Shaping an antibody against a bacterial HEAT repeat protein

A lysine on a helix of the target, a bacterial HEAT repeat domain-containing protein, sits where the heavy and light chains of an antibody Fv meet. The binding effects described here, like the structures behind them, are computed predictions rather than measurements.

The target sequence is: MNPELKNLIDSFDSLDPKGQIRLLRALEELDAIEAYDQVRHWFLKTKDEKVKDEALKTLKSFDRKLQKVERQEARYSAKIARPIDNIDPFKSPYGSGRMQ

The starting antibody is: VH: EVQLVESGPALVKPTQTLTLTCSFSGFSLDTDGIGVSWIRQPPGKALEWLALIGLIDGADYITYSSSLKTRLTISKDTSKSQVVLTMTNMDPVDTATYYCARTRESPNYEDDAIDLWGRGTLVTVSS VL: QPVLTQPPSASGTPGQRVTISCSGSSSIILVNSVSWYQQVPGTAPKLLIYGNNKRPSGVPDRFSGSKSATSASLAISGLQSEDEADYYCAADDLINPYAWVFGGGTKLTVL

The two are predicted to dock like this:
């Protein structure tokens, strides 16, 4: 993460709402998922409606990225987990394909 | 129809206070997201933003360049469609063309611009 | 205080494509929208591009803008002699998002 951006994250509460919204948009553009809990905290605490809406958009974007990763891992696992019972179970304890 | 015109002295002596007036027409400072900025340009040099006055989220808003804020005062007279900039303790390095310009703050915070400029007025600071 | 850096000069011949860069700290370019201003010598600046890549009414479509995380760019295609001017990028200040920062300007010469 950019060090200047990290400093802005640490000072979020002292920023003007326009600056807060721009920081949230930058986190979304960077896919800065490591900031998820921090953005959720800001979403819950902010009293500014525009900032709250923007934080929610950022959280939804992070959720979509996490879902994509989970689907890709699930598809990869399904490709590796071929039915061993359609292959001779006594020739390969790891399946005849790779880890697989 | 929409325009801004700068007026003020062409010559100022060092240490004096500069007062510039921006007279504008075709828009109002009572419109949310609309403001007037002052920008200066020394001869042959880059643009430098000085100050903004406007209406943001229903409230009057004023801000200044951080490096010059102790020398600047900006005010408006909405009934006269005027904005006034005062700059104290003028020095020869402050010799520049001074522009007033309309600043538009978009609701989405992405489309902000200085969308209309006056023709500028040259202020020379010399003994 | 944030700084926007532009090359001091650029040149091209009529009909060519020219680009002018605007770079700054990652936080000023990344978090802010960039606008571009054209200043013909002896005249006031005029808005050319806003919101990184949008043209106001009356600006020809041969002018275009783009932005990455660390830089913005103005492109002029089909270069014409009247494009000879100074070009400035601008963005809001990061701490005070209603303050403006201008680049140092680029003098474009049409050869």
């Amino acid at each position: 993460m950019n060090p200047e951006l990290k400093n802005l994250i640490d000072s979020f509460d002292s920023l003007d709402p326009k600056g807060q919204i721009r920081l949230l948009r930058a986190l979304e553009e960077l896919d800065a998922i490591e900031a998820y809990d921090q953005v959720r905290h800001w979403f819950l605490k902010t009293k500014d409606e525009k900032v709250k809406d923007e934080a929610l958009k950022t959280l939804k974007s992070f959720d979509r990225k996490l879902q994509k990763v989970e689907r890709q891992e699930a598809r990869y696992s399904a490709k590796i987990a071929r039915p061993i019972d359609n292959i001779d179970p006594f020739k390969s304890p790891y399946g005849s394909g790779r880890m697989q | 129809e929409v325009q801004l015109v700068e007026s003020g002295p062409a010559l100022v002596k060092p240490t004096q206070t500069l007062t510039l007036t921006c007279s504008f027409s075709g828009f109002s400072l009572d419109t949310d997201g609309i403001g007037v900025s002052w920008i200066r340009q020394p001869p042959g040099k880059a643009l430098e933003w000085l100050a903004l006055i406007g209406l943001i989220d229903g409230a009057d808003y004023i801000t200044y360049s951080s490096s010059l804020k102790t020398r600047l005062t900006i005010s408006k007279d909405t009934s006269k469609s005027q904005v006034v900039l005062t700059m104290t303790n003028m020095d020869p390095v402050d010799t520049a063309t001074y522009y007033c310009a309309r600043t538009r703050e978009s609701p989405n915070y992405e489309d902000d611009a200085i969308d209309l400029w006056g023709r500028g007025t040259l202020v020379t600071v010399s003994s | 205080q944030p700084v926007l850096t532009q090359p001091p000069s650029a040149s091209g011949t009529p009909g060519q494509r020219v680009t002018i860069s605007c770079s700054g700290s990652s936080s000023i370019i990344l978090v802010n929208s960039v606008s571009w201003y054209q200043q013909v010598p002896g005249t006031a600046p005029k808005l050319l591009i806003y919101g990184n890549n949008k043209r106001p009414s009356g600006v020809p479509d041969r002018f275009s803008g783009s932005k990455s995380a660390t830089s913005a760019s103005l492109a002029i295609s089909g270069l014409q002699s009247e494009d000879e001017a100074d070009y400035y990028c601008a963005a809001d200040d990061l701490i005070n998002p209603y303050a403006w920062v201008f680049g140092g300007g680029t003098k474009l010469t049409v050869l």

Numbering is sequential along each chain, and antibody residues are marked heavy or light. That lysine is target K18, which forms a positively charged patch with target R22 and R25. Nearby lie the hydrophobic target residues L5, L8 and L15. Each design makes one swap in the parent, the best design so far.

Would you expect heavy E105→I to help this antibody engage the target? No, it is predicted to hinder engagement. This CDR-H3 glutamate forms a salt bridge with target K18, and with isoleucine the antibody cannot be placed reliably. Losing the negative charge beside the lysine is the likely cause. The parent stays.

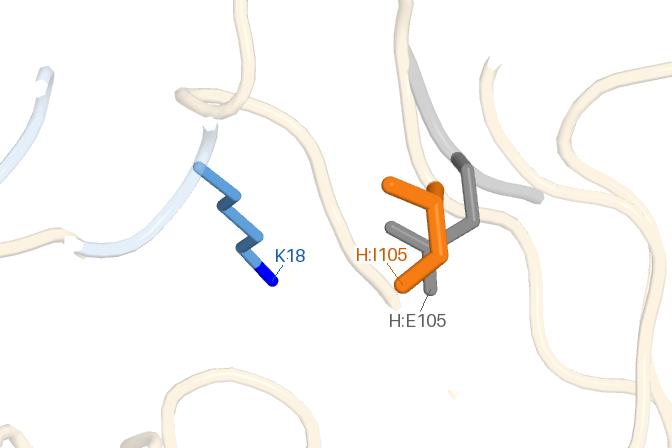
Heavy E105→I is shown near target K18, with the old side chain gray, the new one orange and the target's residues blue. In every panel, a dashed line is a polar contact in that particular model; the text follows the consensus of the predictions, so the two can differ.

How would light D92→Q change engagement with the target? It strengthens predicted engagement. The CDR-L3 aspartate makes salt bridges with target K18 and R22, whereas glutamine hydrogen-bonds to R22 and rests against it. Heavy D112 already pairs with both basic residues, so a longer, neutral partner may serve better here than another acid. This design becomes the parent.

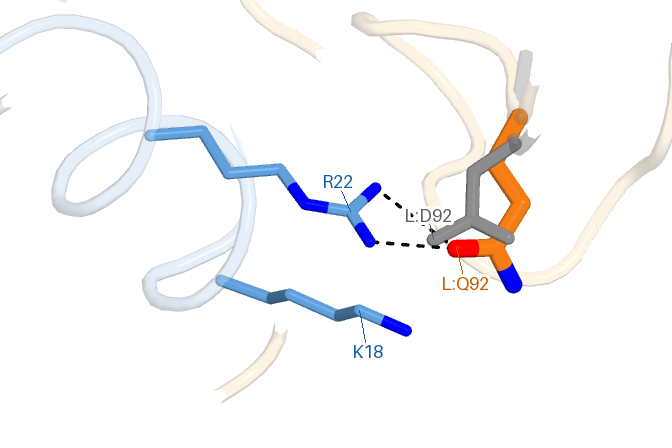
Light D92→Q is shown with target K18 and R22.

Should light Q92→L go into the affinity-maturation round? No, it is predicted to undermine binding severely. Leucine is similar in size but cannot make glutamine's hydrogen bond to target R22, and no dependable binding arrangement emerges. The position apparently can spare its charge but still needs a polar group, so glutamine remains.

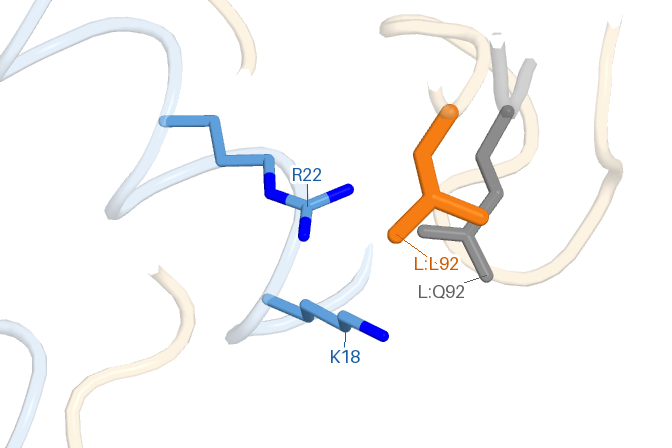
Light Q92→L appears beside target K18 and R22.

How does light I95→G look for binding? It looks unremarkable, with predicted binding about the same. The isoleucine in CDR-L3 only grazes target L15, and so does glycine. Removing a side chain that contributes so little seems to cost little, and the parent is kept.

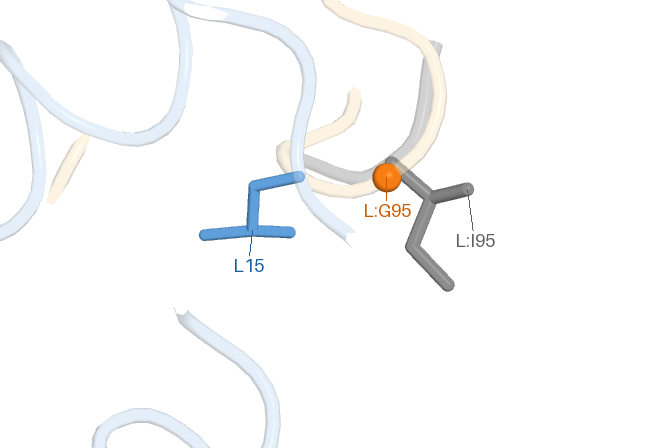
Light I95→G is drawn next to target L15.

Would you expect heavy E105→K to help? No, the prediction is for much poorer engagement, and the complex has no trustworthy arrangement. The swap replaces the salt-bridge partner of target K18 with another positive charge. Repulsion would explain why the penalty is larger than it was for neutral isoleucine. Glutamate stays.

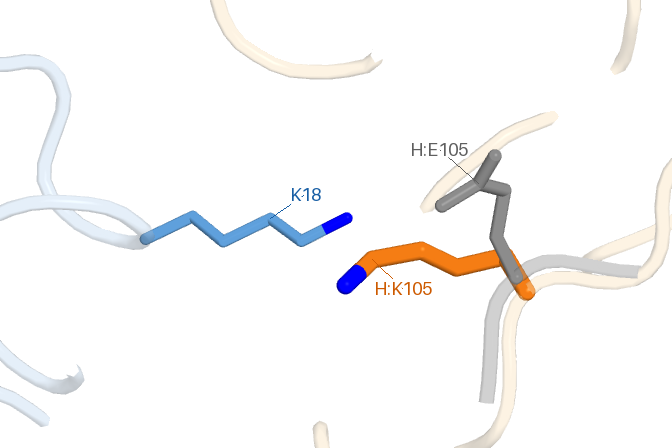
Heavy E105→K is shown near target K18, with the variant laid onto the earlier design's pose.

How would light I95→F change engagement? It strengthens the modelled interaction. Where isoleucine merely brushes target L15, phenylalanine lies against target L8, S11 and L15. The larger ring seems to reach a mostly hydrophobic surface that isoleucine and glycine leave unused. The gain comes even though light L30 loses its packing against target A26, and light Q92 its packing against target R22. Phenylalanine is carried forward.

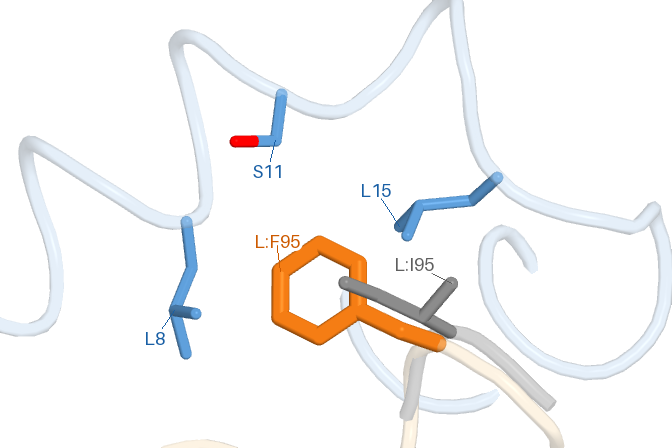
Light I95→F is shown with target L8, S11 and L15.

Should heavy E110→Q go into the maturation round? No, it reduces predicted binding. This CDR-H3 glutamate forms a salt bridge with target R25, which glutamine hardly contacts. Light V31 gains packing against target A26, but the design still falls behind the parent. Since the two side chains are alike in shape, the lost charge is the probable reason.

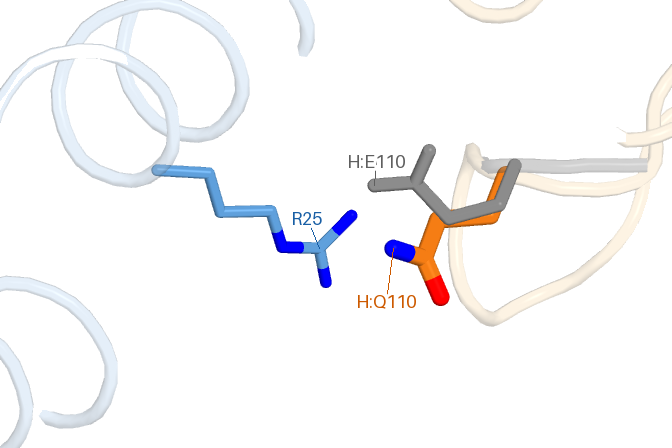
Heavy E110→Q appears beside target R25.

How does light L94→Q look for binding? It makes little predicted difference. The CDR-L3 leucine contacts target L8, L15 and G19, while glutamine keeps only L8. Elsewhere, light L30, V31 and P97 gain packing against target L5, L8 and G19 respectively, but light S26 loses its hydrogen bond to target E4 and light F95 its packing against target L15. These changes may cancel, and the parent stands.

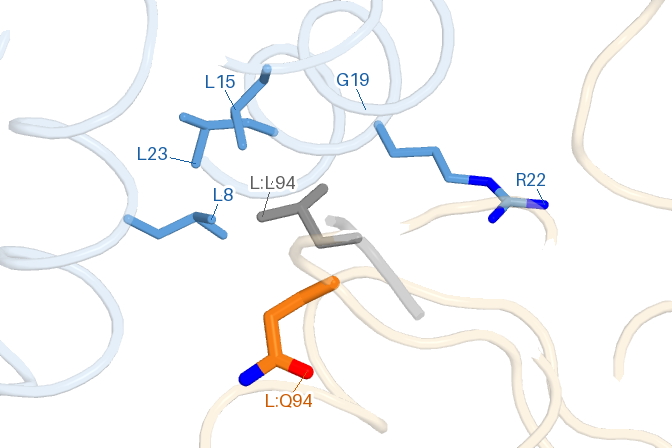
Light L94→Q is drawn among target L8, L15, G19, R22 and L23.

Would you expect light L94→N to help the antibody engage? Yes, it is predicted to help. Asparagine also keeps only the contact with target L8, but this time light F95 stays against target L15. In CDR-L1, light S27 gains a backbone hydrogen bond to target E4 as light S26 gives up a hydrogen bond and packing there. Light L30 settles against target L5, and light V31 against target R22. The shorter amide may let the neighbouring residues seat better than leucine or glutamine does. This is the new parent.

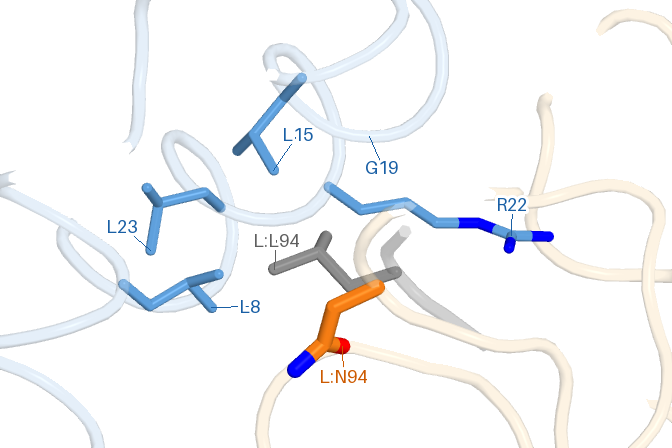
Light L94→N is drawn among target L8, L15, G19, R22 and L23.

How would heavy E110→Q change engagement in this new parent? It leaves predicted engagement essentially unchanged. Once again the salt bridge with target R25 gives way to a marginal contact, so the contacts do not explain why the earlier penalty disappears. A swap's cost may depend on the rest of the design. The parent keeps its glutamate.

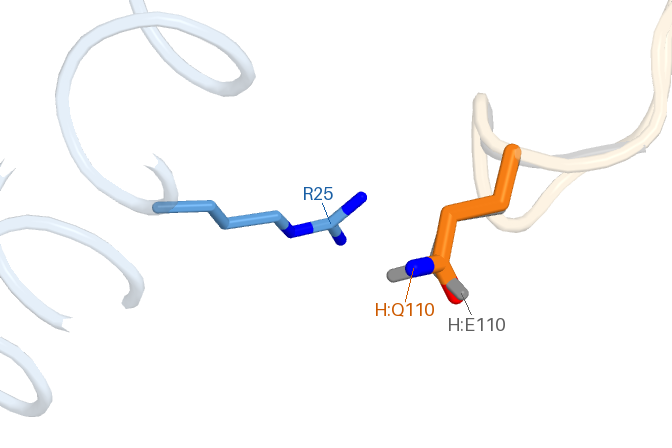
Heavy E110→Q is shown near target R25, with the old binder laid onto the new pose.

Should heavy E105→D go into the maturation round? It is optional, since computed binding seems unaffected. Aspartate preserves the salt bridge with target K18, although heavy D57 loses its bridge to target K50 and light P97 its backbone hydrogen bond to target K18. Set beside isoleucine and lysine, this suggests that negative charge matters more here than exact length. The swap is not carried forward.

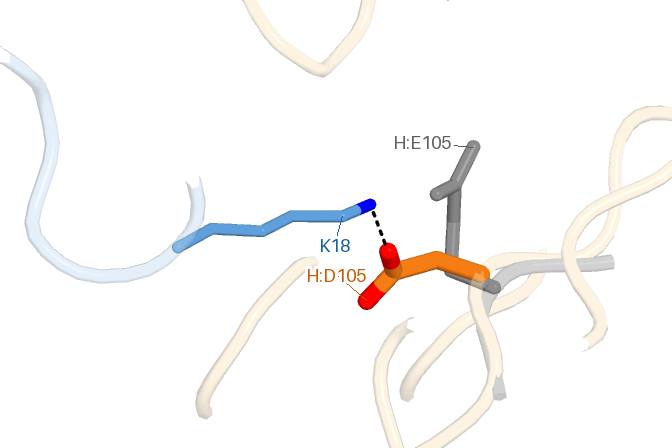
Heavy E105→D appears beside target K18.

How does light Y98→D look for binding? It looks very poor, with predicted binding falling sharply. The CDR-L3 tyrosine lies against target K18. Aspartate forms a salt bridge with that lysine instead, and neighbouring light P97 loses its backbone hydrogen bond to it. Lysine has a long hydrocarbon stem as well as a charged tip, and with acids already close by, a ring against it may be worth more than another charge. Tyrosine stays.

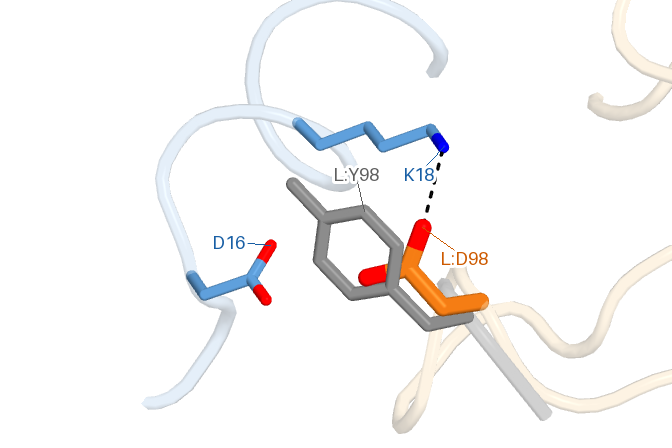
Light Y98→D is shown with target D16 and K18.

Would you expect light S26→G to help? No, modelled engagement seems unaffected. The CDR-L1 serine has a backbone hydrogen bond to target E4, while glycine only skims target N2 and E4. This bond near the start of the target chain appears dispensable, and the parent is unchanged.

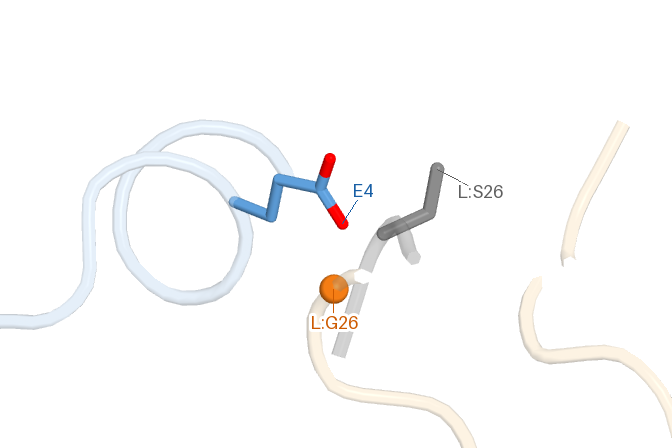
Light S26→G is drawn next to target E4.

How would light Y98→L change engagement? It greatly weakens predicted engagement. With leucine replacing the ring that rests on target K18, the antibody finds no convincing placement. Neither an acid nor this branched hydrophobe substitutes for tyrosine, which suggests that its broad, flat shape matters. The swap is dropped.

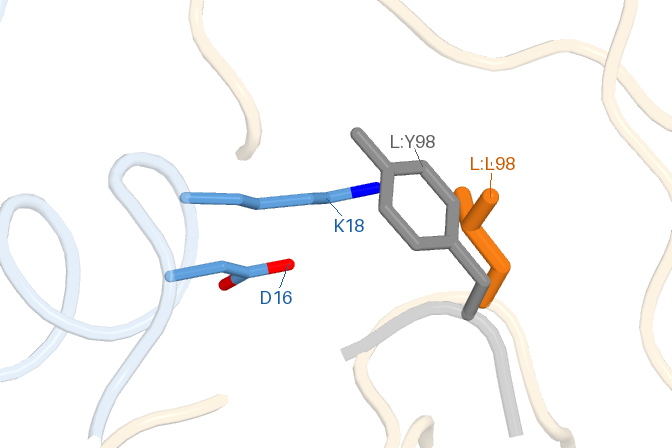
Light Y98→L is shown with target D16 and K18.

Should heavy Y109→I go into the maturation round? No, it is expected to damage binding badly. The CDR-H3 tyrosine sits against target K18 and I21 and makes a backbone hydrogen bond to target R22. Isoleucine keeps all of these and adds packing against R22, so the contacts do not account for the loss. The ring may fill the space better, and the parent retains it.

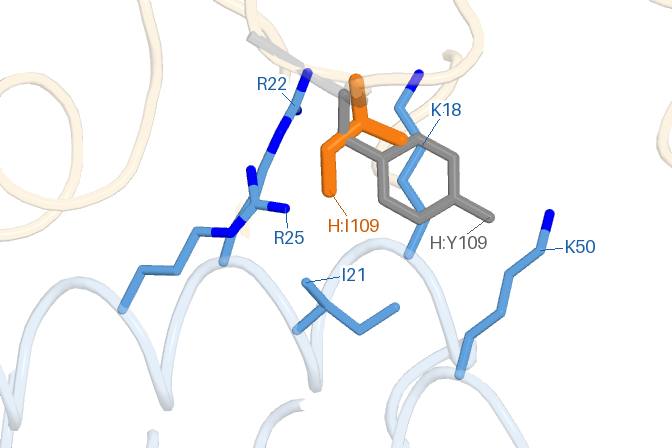
Heavy Y109→I appears among target K18, I21, R22, R25 and K50.

How does light L30→P look for binding? It looks poor, as predicted binding deteriorates. The CDR-L1 leucine touches target L5, A26 and L30, and proline trades L5 for target E29. Light I28 and I29 gain packing against target N2 and E4 respectively. Light S26 and S27 lose their backbone hydrogen bonds to target E4, though S26 gains a different hydrogen bond to it, and heavy D57 loses its salt bridge with target K50. Proline's constrained backbone probably reshapes the loop unfavorably. Leucine is kept.

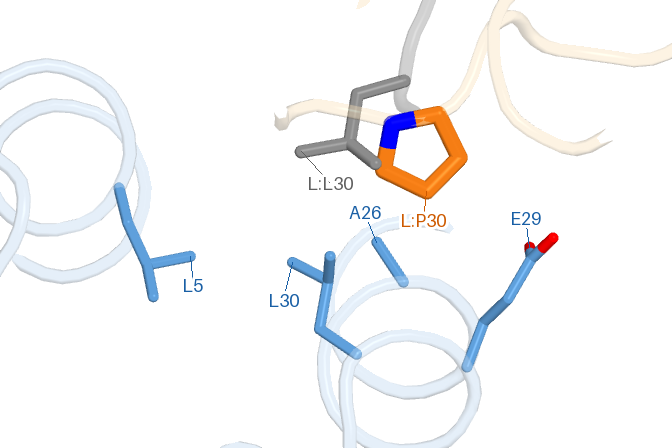
Light L30→P is drawn with target L5, A26, E29 and L30.

Would you expect light F95→G to help the antibody engage? No, it is predicted to hinder engagement greatly. Phenylalanine covers target L8, S11 and L15, whereas glycine makes no lasting contact with the target. Glycine was harmless in place of isoleucine, presumably because there was little packing to lose then. The ring stays.

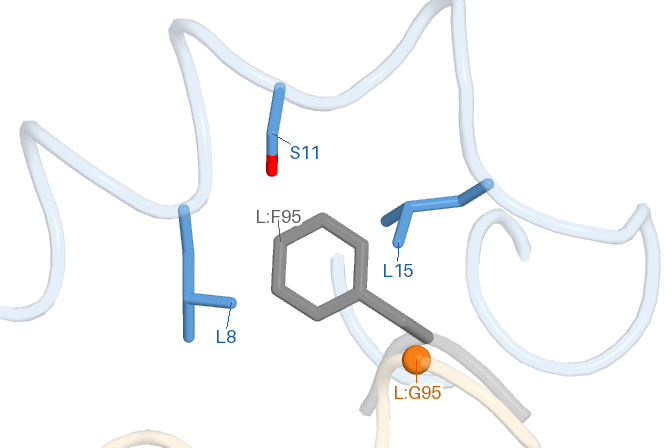
Light F95→G is shown with target L8, S11 and L15.

How would light P97→G change engagement? It causes a large predicted loss. The CDR-L3 proline nestles against target D16 and K18 and makes a backbone hydrogen bond to K18, while glycine holds no consistent contact. Light Y98 gains packing and a hydrogen bond with target D16, and heavy E105 gains packing against target K18. However, heavy D57, light S27 and light L30 lose their respective links to target K50, E4 and L5. Proline likely supplies both a contact surface and loop stiffness, and it is retained.

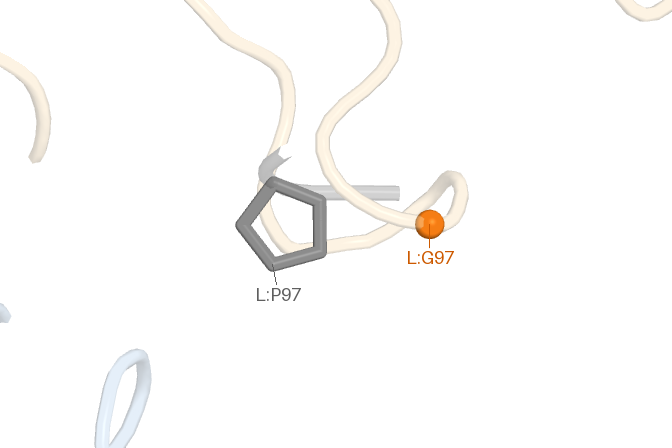
Light P97→G is shown with the old binder laid onto the new pose.

The best design overall carries light D92→Q/L94→N/I95→F. Its predicted binding is far better than that of the starting antibody, with moderate confidence in the modelled interface.

Its sequence is: VH: EVQLVESGPALVKPTQTLTLTCSFSGFSLDTDGIGVSWIRQPPGKALEWLALIGLIDGADYITYSSSLKTRLTISKDTSKSQVVLTMTNMDPVDTATYYCARTRESPNYEDDAIDLWGRGTLVTVSS VL: QPVLTQPPSASGTPGQRVTISCSGSSSIILVNSVSWYQQVPGTAPKLLIYGNNKRPSGVPDRFSGSKSATSASLAISGLQSEDEADYYCAAQDNFNPYAWVFGGGTKLTVL

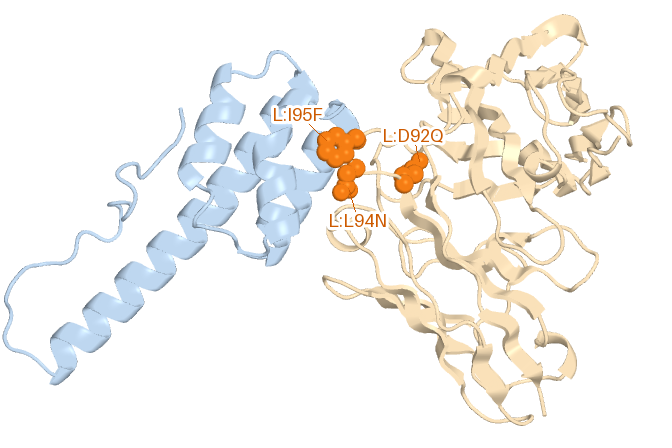
The whole final complex is shown with the target pale blue, the binder pale orange and the side chains that differ from the start as orange spheres.

The predictions favor a binder that meets the target's basic patch with both charge and shape. Around target K18, that means an acid at heavy 105, tyrosines at heavy 109 and light 98, and proline at light 97. At light 92, a neutral, hydrogen-bonding glutamine suits target R22 best of the residues tried. The acid at heavy 110, facing target R25, helps in one setting and is dispensable in another.

On the hydrophobic side, the predictions favor phenylalanine at light 95 to reach target L8 and L15, with a short, polar asparagine at light 94 and leucine retained at light 30. They argue against removing or reversing the charge at heavy 105, putting leucine at light 92 or proline at light 30, loosening light 97 to glycine, and trading the interface's aromatic rings for smaller side chains, even to gain a salt bridge.